# Tuning a minibinder against an aphid reverse transcriptase

The target is a reverse transcriptase from Macrosiphum euphorbiae, possibly a single domain of it: MIPDIRRWVHQSNHEAMTFHMAQALTGHGCFQHYLWKRRRADDPHCMHCDEPDDTAEHTLFNCPFWAEDRREMEQCVGRPLQPNDVPDIILGPEQELLPDAASRRRRIEAMAEGLRLAFGRMVEAILGRKEDAERVRQARLF

The starting design is a 66-residue minibinder: MSIEERLREKLEAYKEAERNGEDSEEEKRELVRAIEEAESDGEFDLLERLYRKHKGVFYFALKDAR

The site combines hydrophobic target residues, including V77, I108, M111 and L115, with the charged R79, D88, R104 and R107. Helix 4 of the binder covers much of the hydrophobic surface, while its other helices bring glutamates to the arginines. Below, residues numbered up to 66 belong to the binder, and higher numbers to the target.

All structures and binding effects here are computed predictions, not measurements. Each trial mutates the incumbent, the best design so far, and only improvements carry forward.

## Trial 1: F60N

The F60N variant is predicted to bind far more loosely than the starting design, which remains the incumbent. F60, in helix 4, rests against target V77, D85, D88, I89 and L115. With asparagine there, no reliable bound arrangement emerges. A short polar side chain probably cannot replace the ring's broad contact.

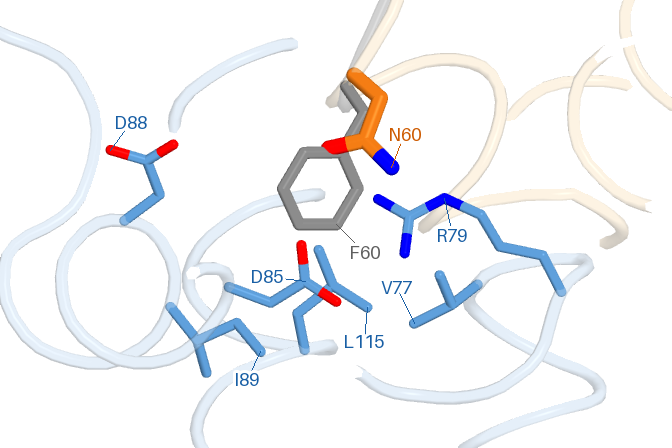
F60N near target V77, D85, D88, I89 and L115, with the old side chain gray, the new one orange and target residues blue. Only one of the repeated predictions is pictured each time, with dashes for its possible hydrogen bonds; the description keeps to bonds found in a majority of the models.

## Trial 2: E48D

Adding E48D should make binding tighter, by prediction, and this variant becomes the incumbent. Both acids form a salt bridge from helix 3 to target R107, and binder K55 now also meets M111. Aspartate is one methylene shorter, so it may hold the same charge pair with less flexibility to lose.

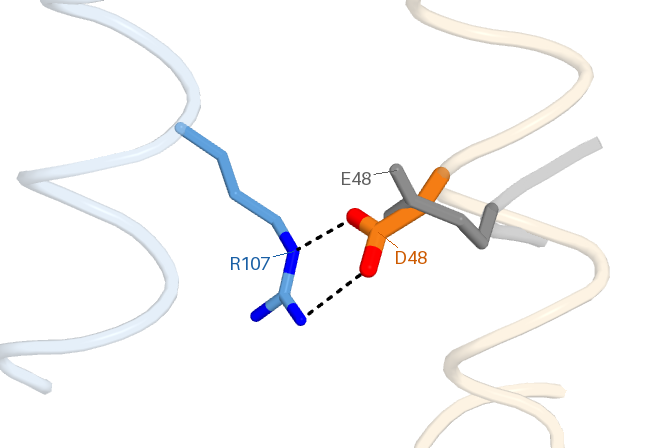
E48D beside target R107.

## Trial 3: D48E, F58N, A65S

Per the model, D48E, F58N and A65S together probably impair recognition severely, and the binder cannot be placed with confidence. The set reverses the previous gain, puts a polar group where F58 lies against target M111, and alters a loop residue with no lasting contact. The first two are plausible causes, but their shares are unknown.

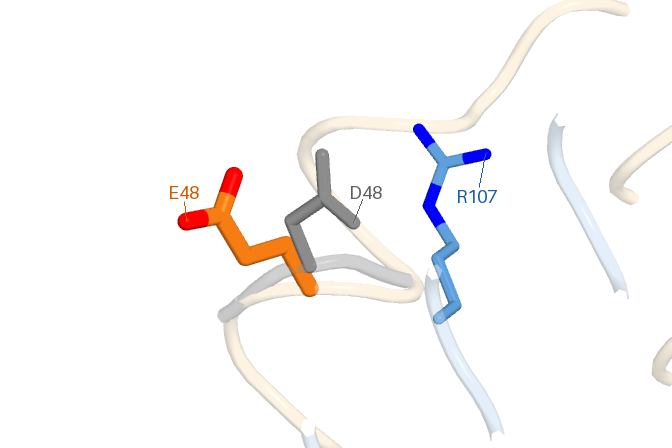
D48E near target R107, overlaid on the earlier design's pose.

## Trial 4: D48Q

Swap in D48Q and predicted binding ends up weaker. The salt bridge to target R107 dwindles to a glancing contact. Glutamine can form hydrogen bonds but carries no charge, which suggests that an acid matters opposite this arginine.

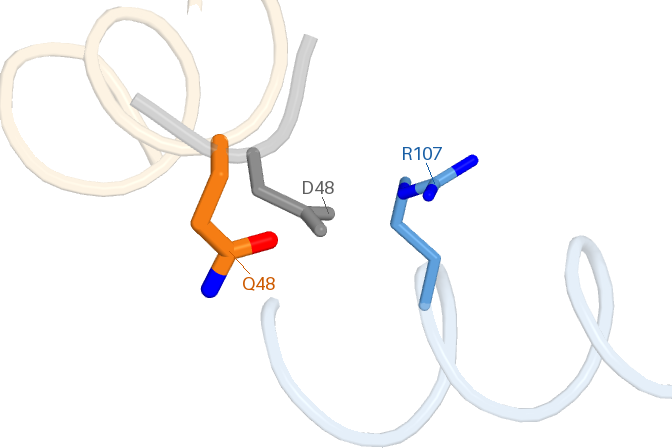
D48Q beside target R107.

## Trial 5: R19K

The R19K variant is predicted to be on par with the incumbent, so R19 stays. Either side chain, on helix 1, only grazes target G78, R79 and P80. Exchanging positive residues at so light a contact plausibly costs little. New packing between binder R66 and target L97 brings no evident benefit.

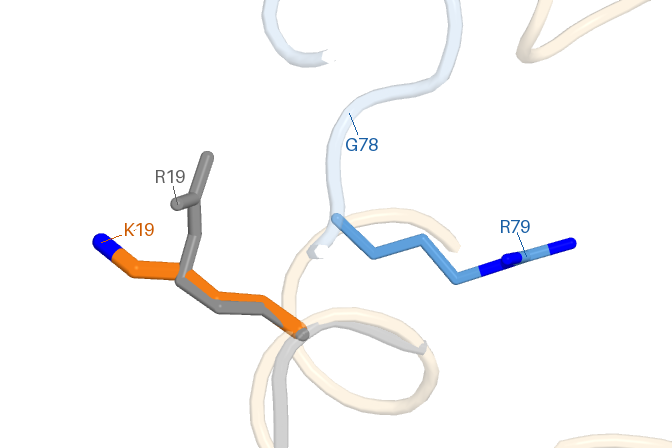
R19K near target G78 and R79.

## Trial 6: F58M

Introducing F58M is expected to weaken binding. Methionine still reaches from helix 4 to target M111, and binder F44 gains contact with R107, so the contacts alone do not explain the loss. A rigid, flat ring may simply fit against M111 better than a flexible chain.

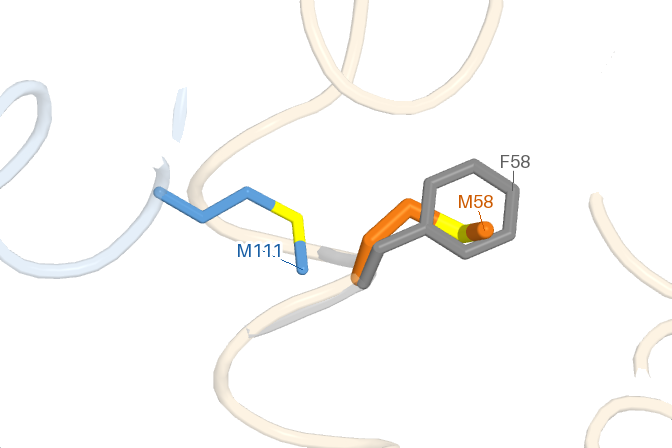
F58M beside target M111.

## Trial 7: D48I, K63R

In the model, D48I with K63R probably does great harm to recognition, leaving no dependable complex. Isoleucine cannot reproduce the salt bridge from D48 to target R107. Arginine keeps the charge that K63, in helix 4, offers to D88, but changes its shape. Losing the acid fits trial 4, though K63R may contribute too.

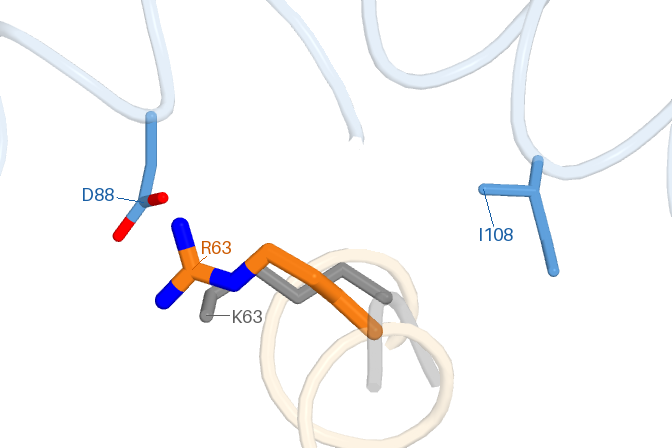
K63R near target D88 and I108, overlaid on the earlier design's pose.

## Trial 8: E36N, Y51V, A65N

Put in E36N, Y51V and A65N, and the design comes out as a weaker predicted binder. N36, in helix 2, gains a hydrogen bond to target R104, and N65 brushes L97 and P99. Binder E39 and L62 add contacts with R107 and R104, respectively.

In helix 3, V51 retains tyrosine's partners, R107 and M111, but offers much less surface. That may outweigh the gains, although no mutation is isolated here. Extra contacts need not mean a better design.

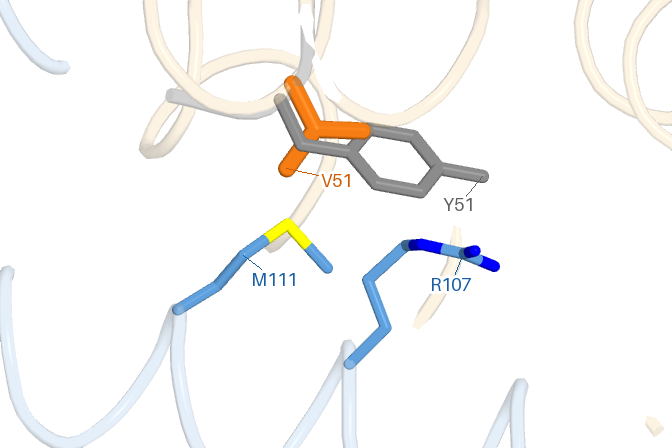
Y51V beside target R107 and M111.

## Trial 9: F58W, R66V

The variant with F58W and R66V is computed to bind far more loosely, and its position on the target is uncertain. Tryptophan may be too bulky where F58 meets target M111. The terminal R66 only skims L97 in the incumbent, but its replacement cannot be ruled out as a cause.

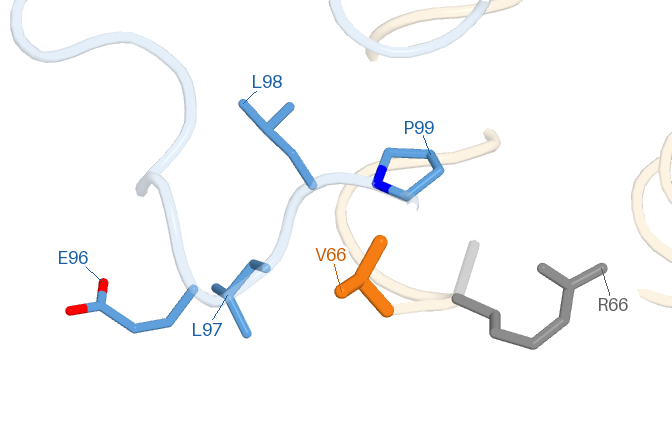
R66V near target E96, L97, L98 and P99.

## Trial 10: E43Q, K55P

Adding E43Q and K55P should reduce modelled affinity. Loop position 43 has no stable target contact either way. K55 lies against M111 and G114, whereas proline keeps only M111. Lost reach or a constrained helix 4 backbone could be responsible, as could an indirect effect of E43Q.

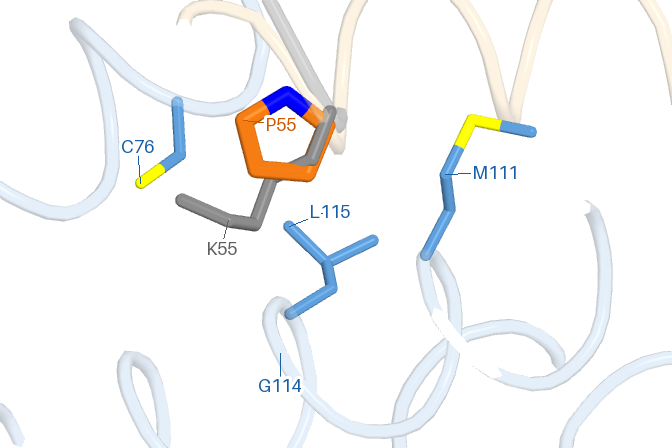
K55P near target C76, M111, G114 and L115.

## Trial 11: R8I, E36D, K55R

Per the model, R8I, E36D and K55R probably enhance recognition, and all three enter the incumbent. D36 turns a faint contact with target R104 into a salt bridge. R55 keeps lysine's packing against M111 and G114, while position 8, in helix 1, has no steady partner on the target. The new bridge is an appealing explanation, but it is not tested alone.

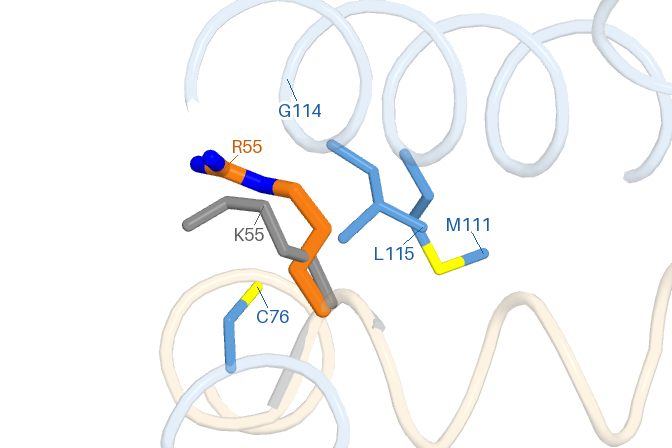
K55R near target C76, M111, G114 and L115.

## Trial 12: L11M, D36W

Swap in L11M and D36W and predicted binding ends up stronger, so both carry forward. W36 gives up the salt bridge and instead lies against target P99 and R104. A broad aromatic ring suits both proline's ring and arginine's flat end, which may repay the lost charge.

Binder R19 also gains packing with R79, and R66 a backbone hydrogen bond with L97. Position 11 makes no lasting target contact, but could act through helix 1.

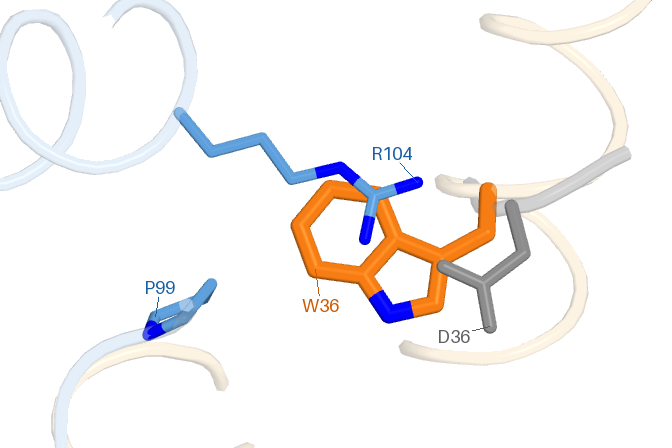
D36W beside target P99 and R104.

## Trial 13: R19E, R55K, G56K

The variant with R19E, R55K and G56K is predicted to be a far looser binder, with no credible bound arrangement. R19E reverses the charge of a residue that hydrogen-bonds to the backbone of target G78, while R55K restores a previously tolerated lysine. G56 bonds backbone to backbone with C76, a close approach that may leave no room for a long side chain. The effects cannot be separated.

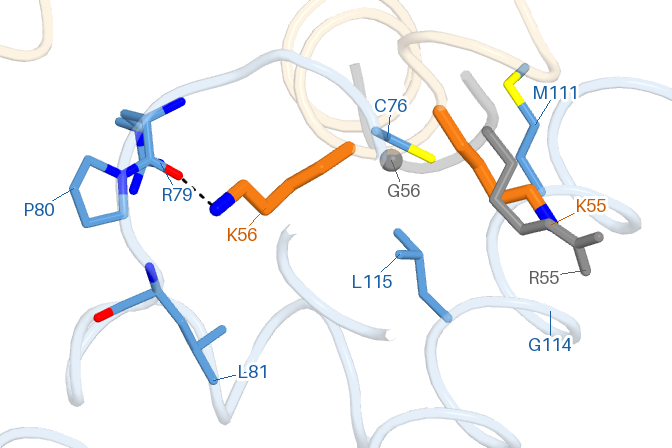
G56K and R55K near target C76, R79, M111 and G114.

## Trial 14: K15H, L62F, K63E

Adding K15H, L62F and K63E is expected to make binding much weaker, and no trustworthy complex results. In the incumbent, K15 touches target G78, L62 meets I108, and K63 pairs with D88. Glutamate would face that aspartate with a like charge, making repulsion a reasonable suspect, though either new ring might also fit poorly.

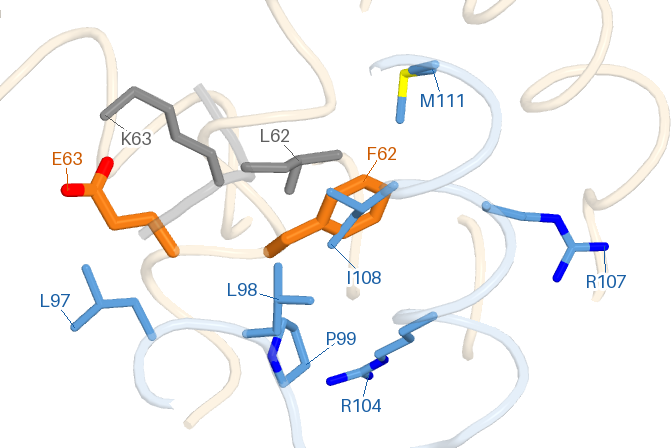
L62F and K63E near target L97, R104, I108 and M111, overlaid on the earlier design's pose.

## Trial 15: E18L

According to the model, E18L probably impairs recognition. Leucine still reaches from helix 1 to target R79 but cannot form glutamate's salt bridge, and neighboring R19 loses its packing there. Hydrophobic contact seems a poor substitute for this charge pair.

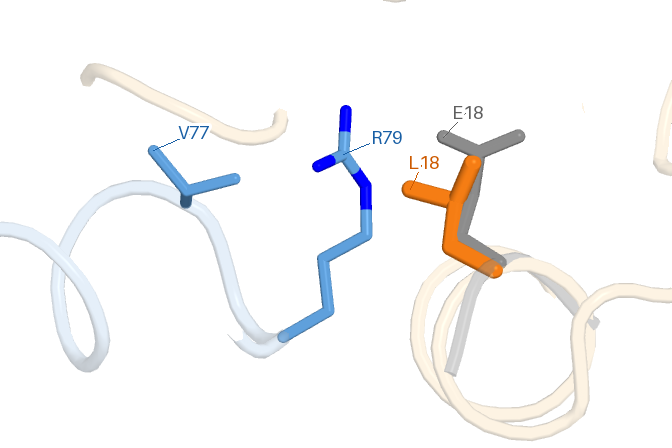
E18L near target V77 and R79.

## Trial 16: F44I

Swap in F44I and the design is predicted to bind much like the incumbent, which stays. Both side chains, in helix 3, make only marginal contact with target R107, which may explain the tolerance. Binder R19 again loses its packing against R79, suggesting that the salt bridge is the more important loss in trial 15.

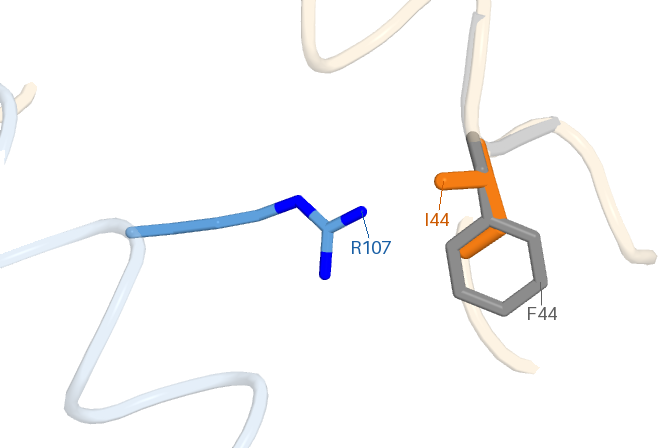
F44I near target R107.

## Trial 17: Y59V

The Y59V variant is computed to bind far more loosely. Y59, in helix 4, hydrogen-bonds to the backbone of target D88 and nestles among D88, P93, I108, A112 and L115. Valine lacks both the hydroxyl and the length, reaching only M111, A112 and L115.

Although binder K63 picks up P93, it loses its bridge to D88. F60 also parts from L115, and R66 loses its bond to L97. Tyrosine appears to anchor this whole stretch.

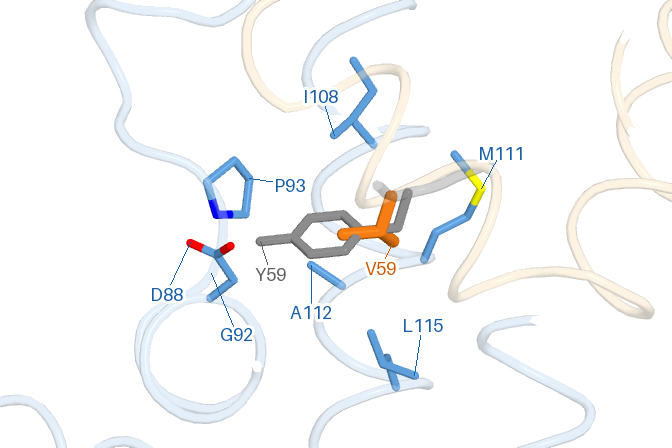
Y59V among target D88, P93, I108, M111, A112 and L115.

## Trial 18: D48E, R55P, F60R

Adding D48E, R55P and F60R should leave predicted binding about the same, so the incumbent stands. E48 keeps the bridge to target R107, and P55 meets C76 and M111. R60 abandons phenylalanine's packing to hydrogen-bond with the V77 backbone and lie against R79, despite their like charges.

Binder E39 and Y59 gain interactions, while E18, R19 and V57 lose some. These shifts may cancel out. Unlike asparagine in trial 1, arginine may be long enough to find alternative contacts, at least in this combination.

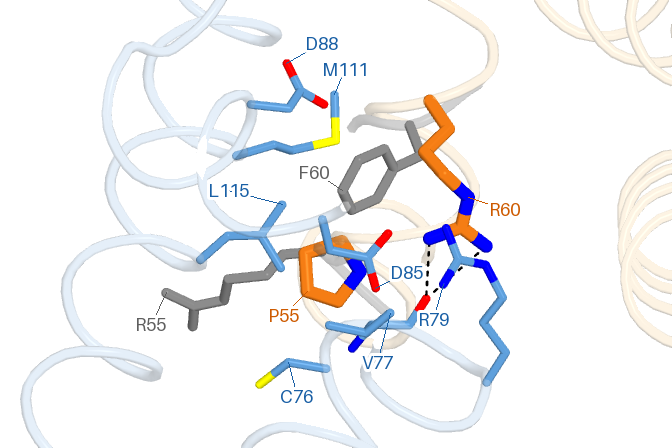
F60R and R55P near target C76, V77, R79, D88 and M111.

## The best design

The best design comes from trial 12 and is predicted to bind far better than the start. It carries R8I, L11M, E36W, E48D and K55R: MSIEERLIEKMEAYKEAERNGEDSEEEKRELVRAIWEAESDGEFDLLDRLYRKHRGVFYFALKDAR

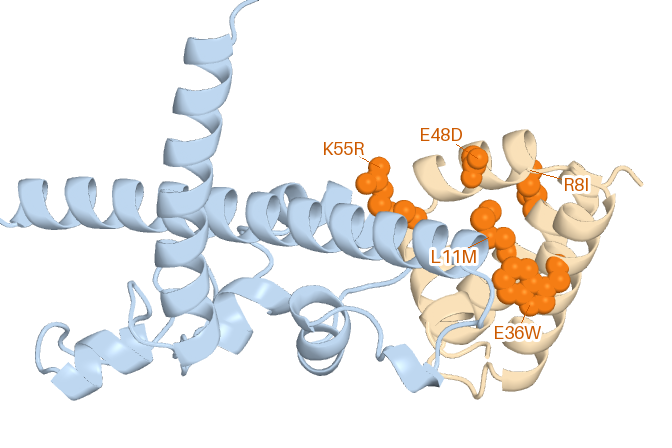
The final complex, with the target pale blue, the binder pale orange and side chains that differ from the start as orange spheres.

## What this target wants

The predictions favor an aromatic center on binder helix 4. Y59 supplies broad packing and a hydrogen bond to the target's D88 backbone, F58 meets M111, and F60 covers V77 and L115. Beside them, G56 and V57 bond to the backbone of C76, while Y51 and L62 extend the packing.

Around this center, they favor complementary charges: binder E18 opposite target R79, E39 opposite R104, K63 opposite D88, and a short aspartate at 48 opposite R107. At 36, tryptophan against P99 and R104 does well in the company of L11M.

They disfavor small side chains at 59 or 60, methionine at 58, and removing the acid at 18 or 48. Bulk at 56, an acid at 63 and valine at 51 also look risky, though that evidence comes only from combined mutations.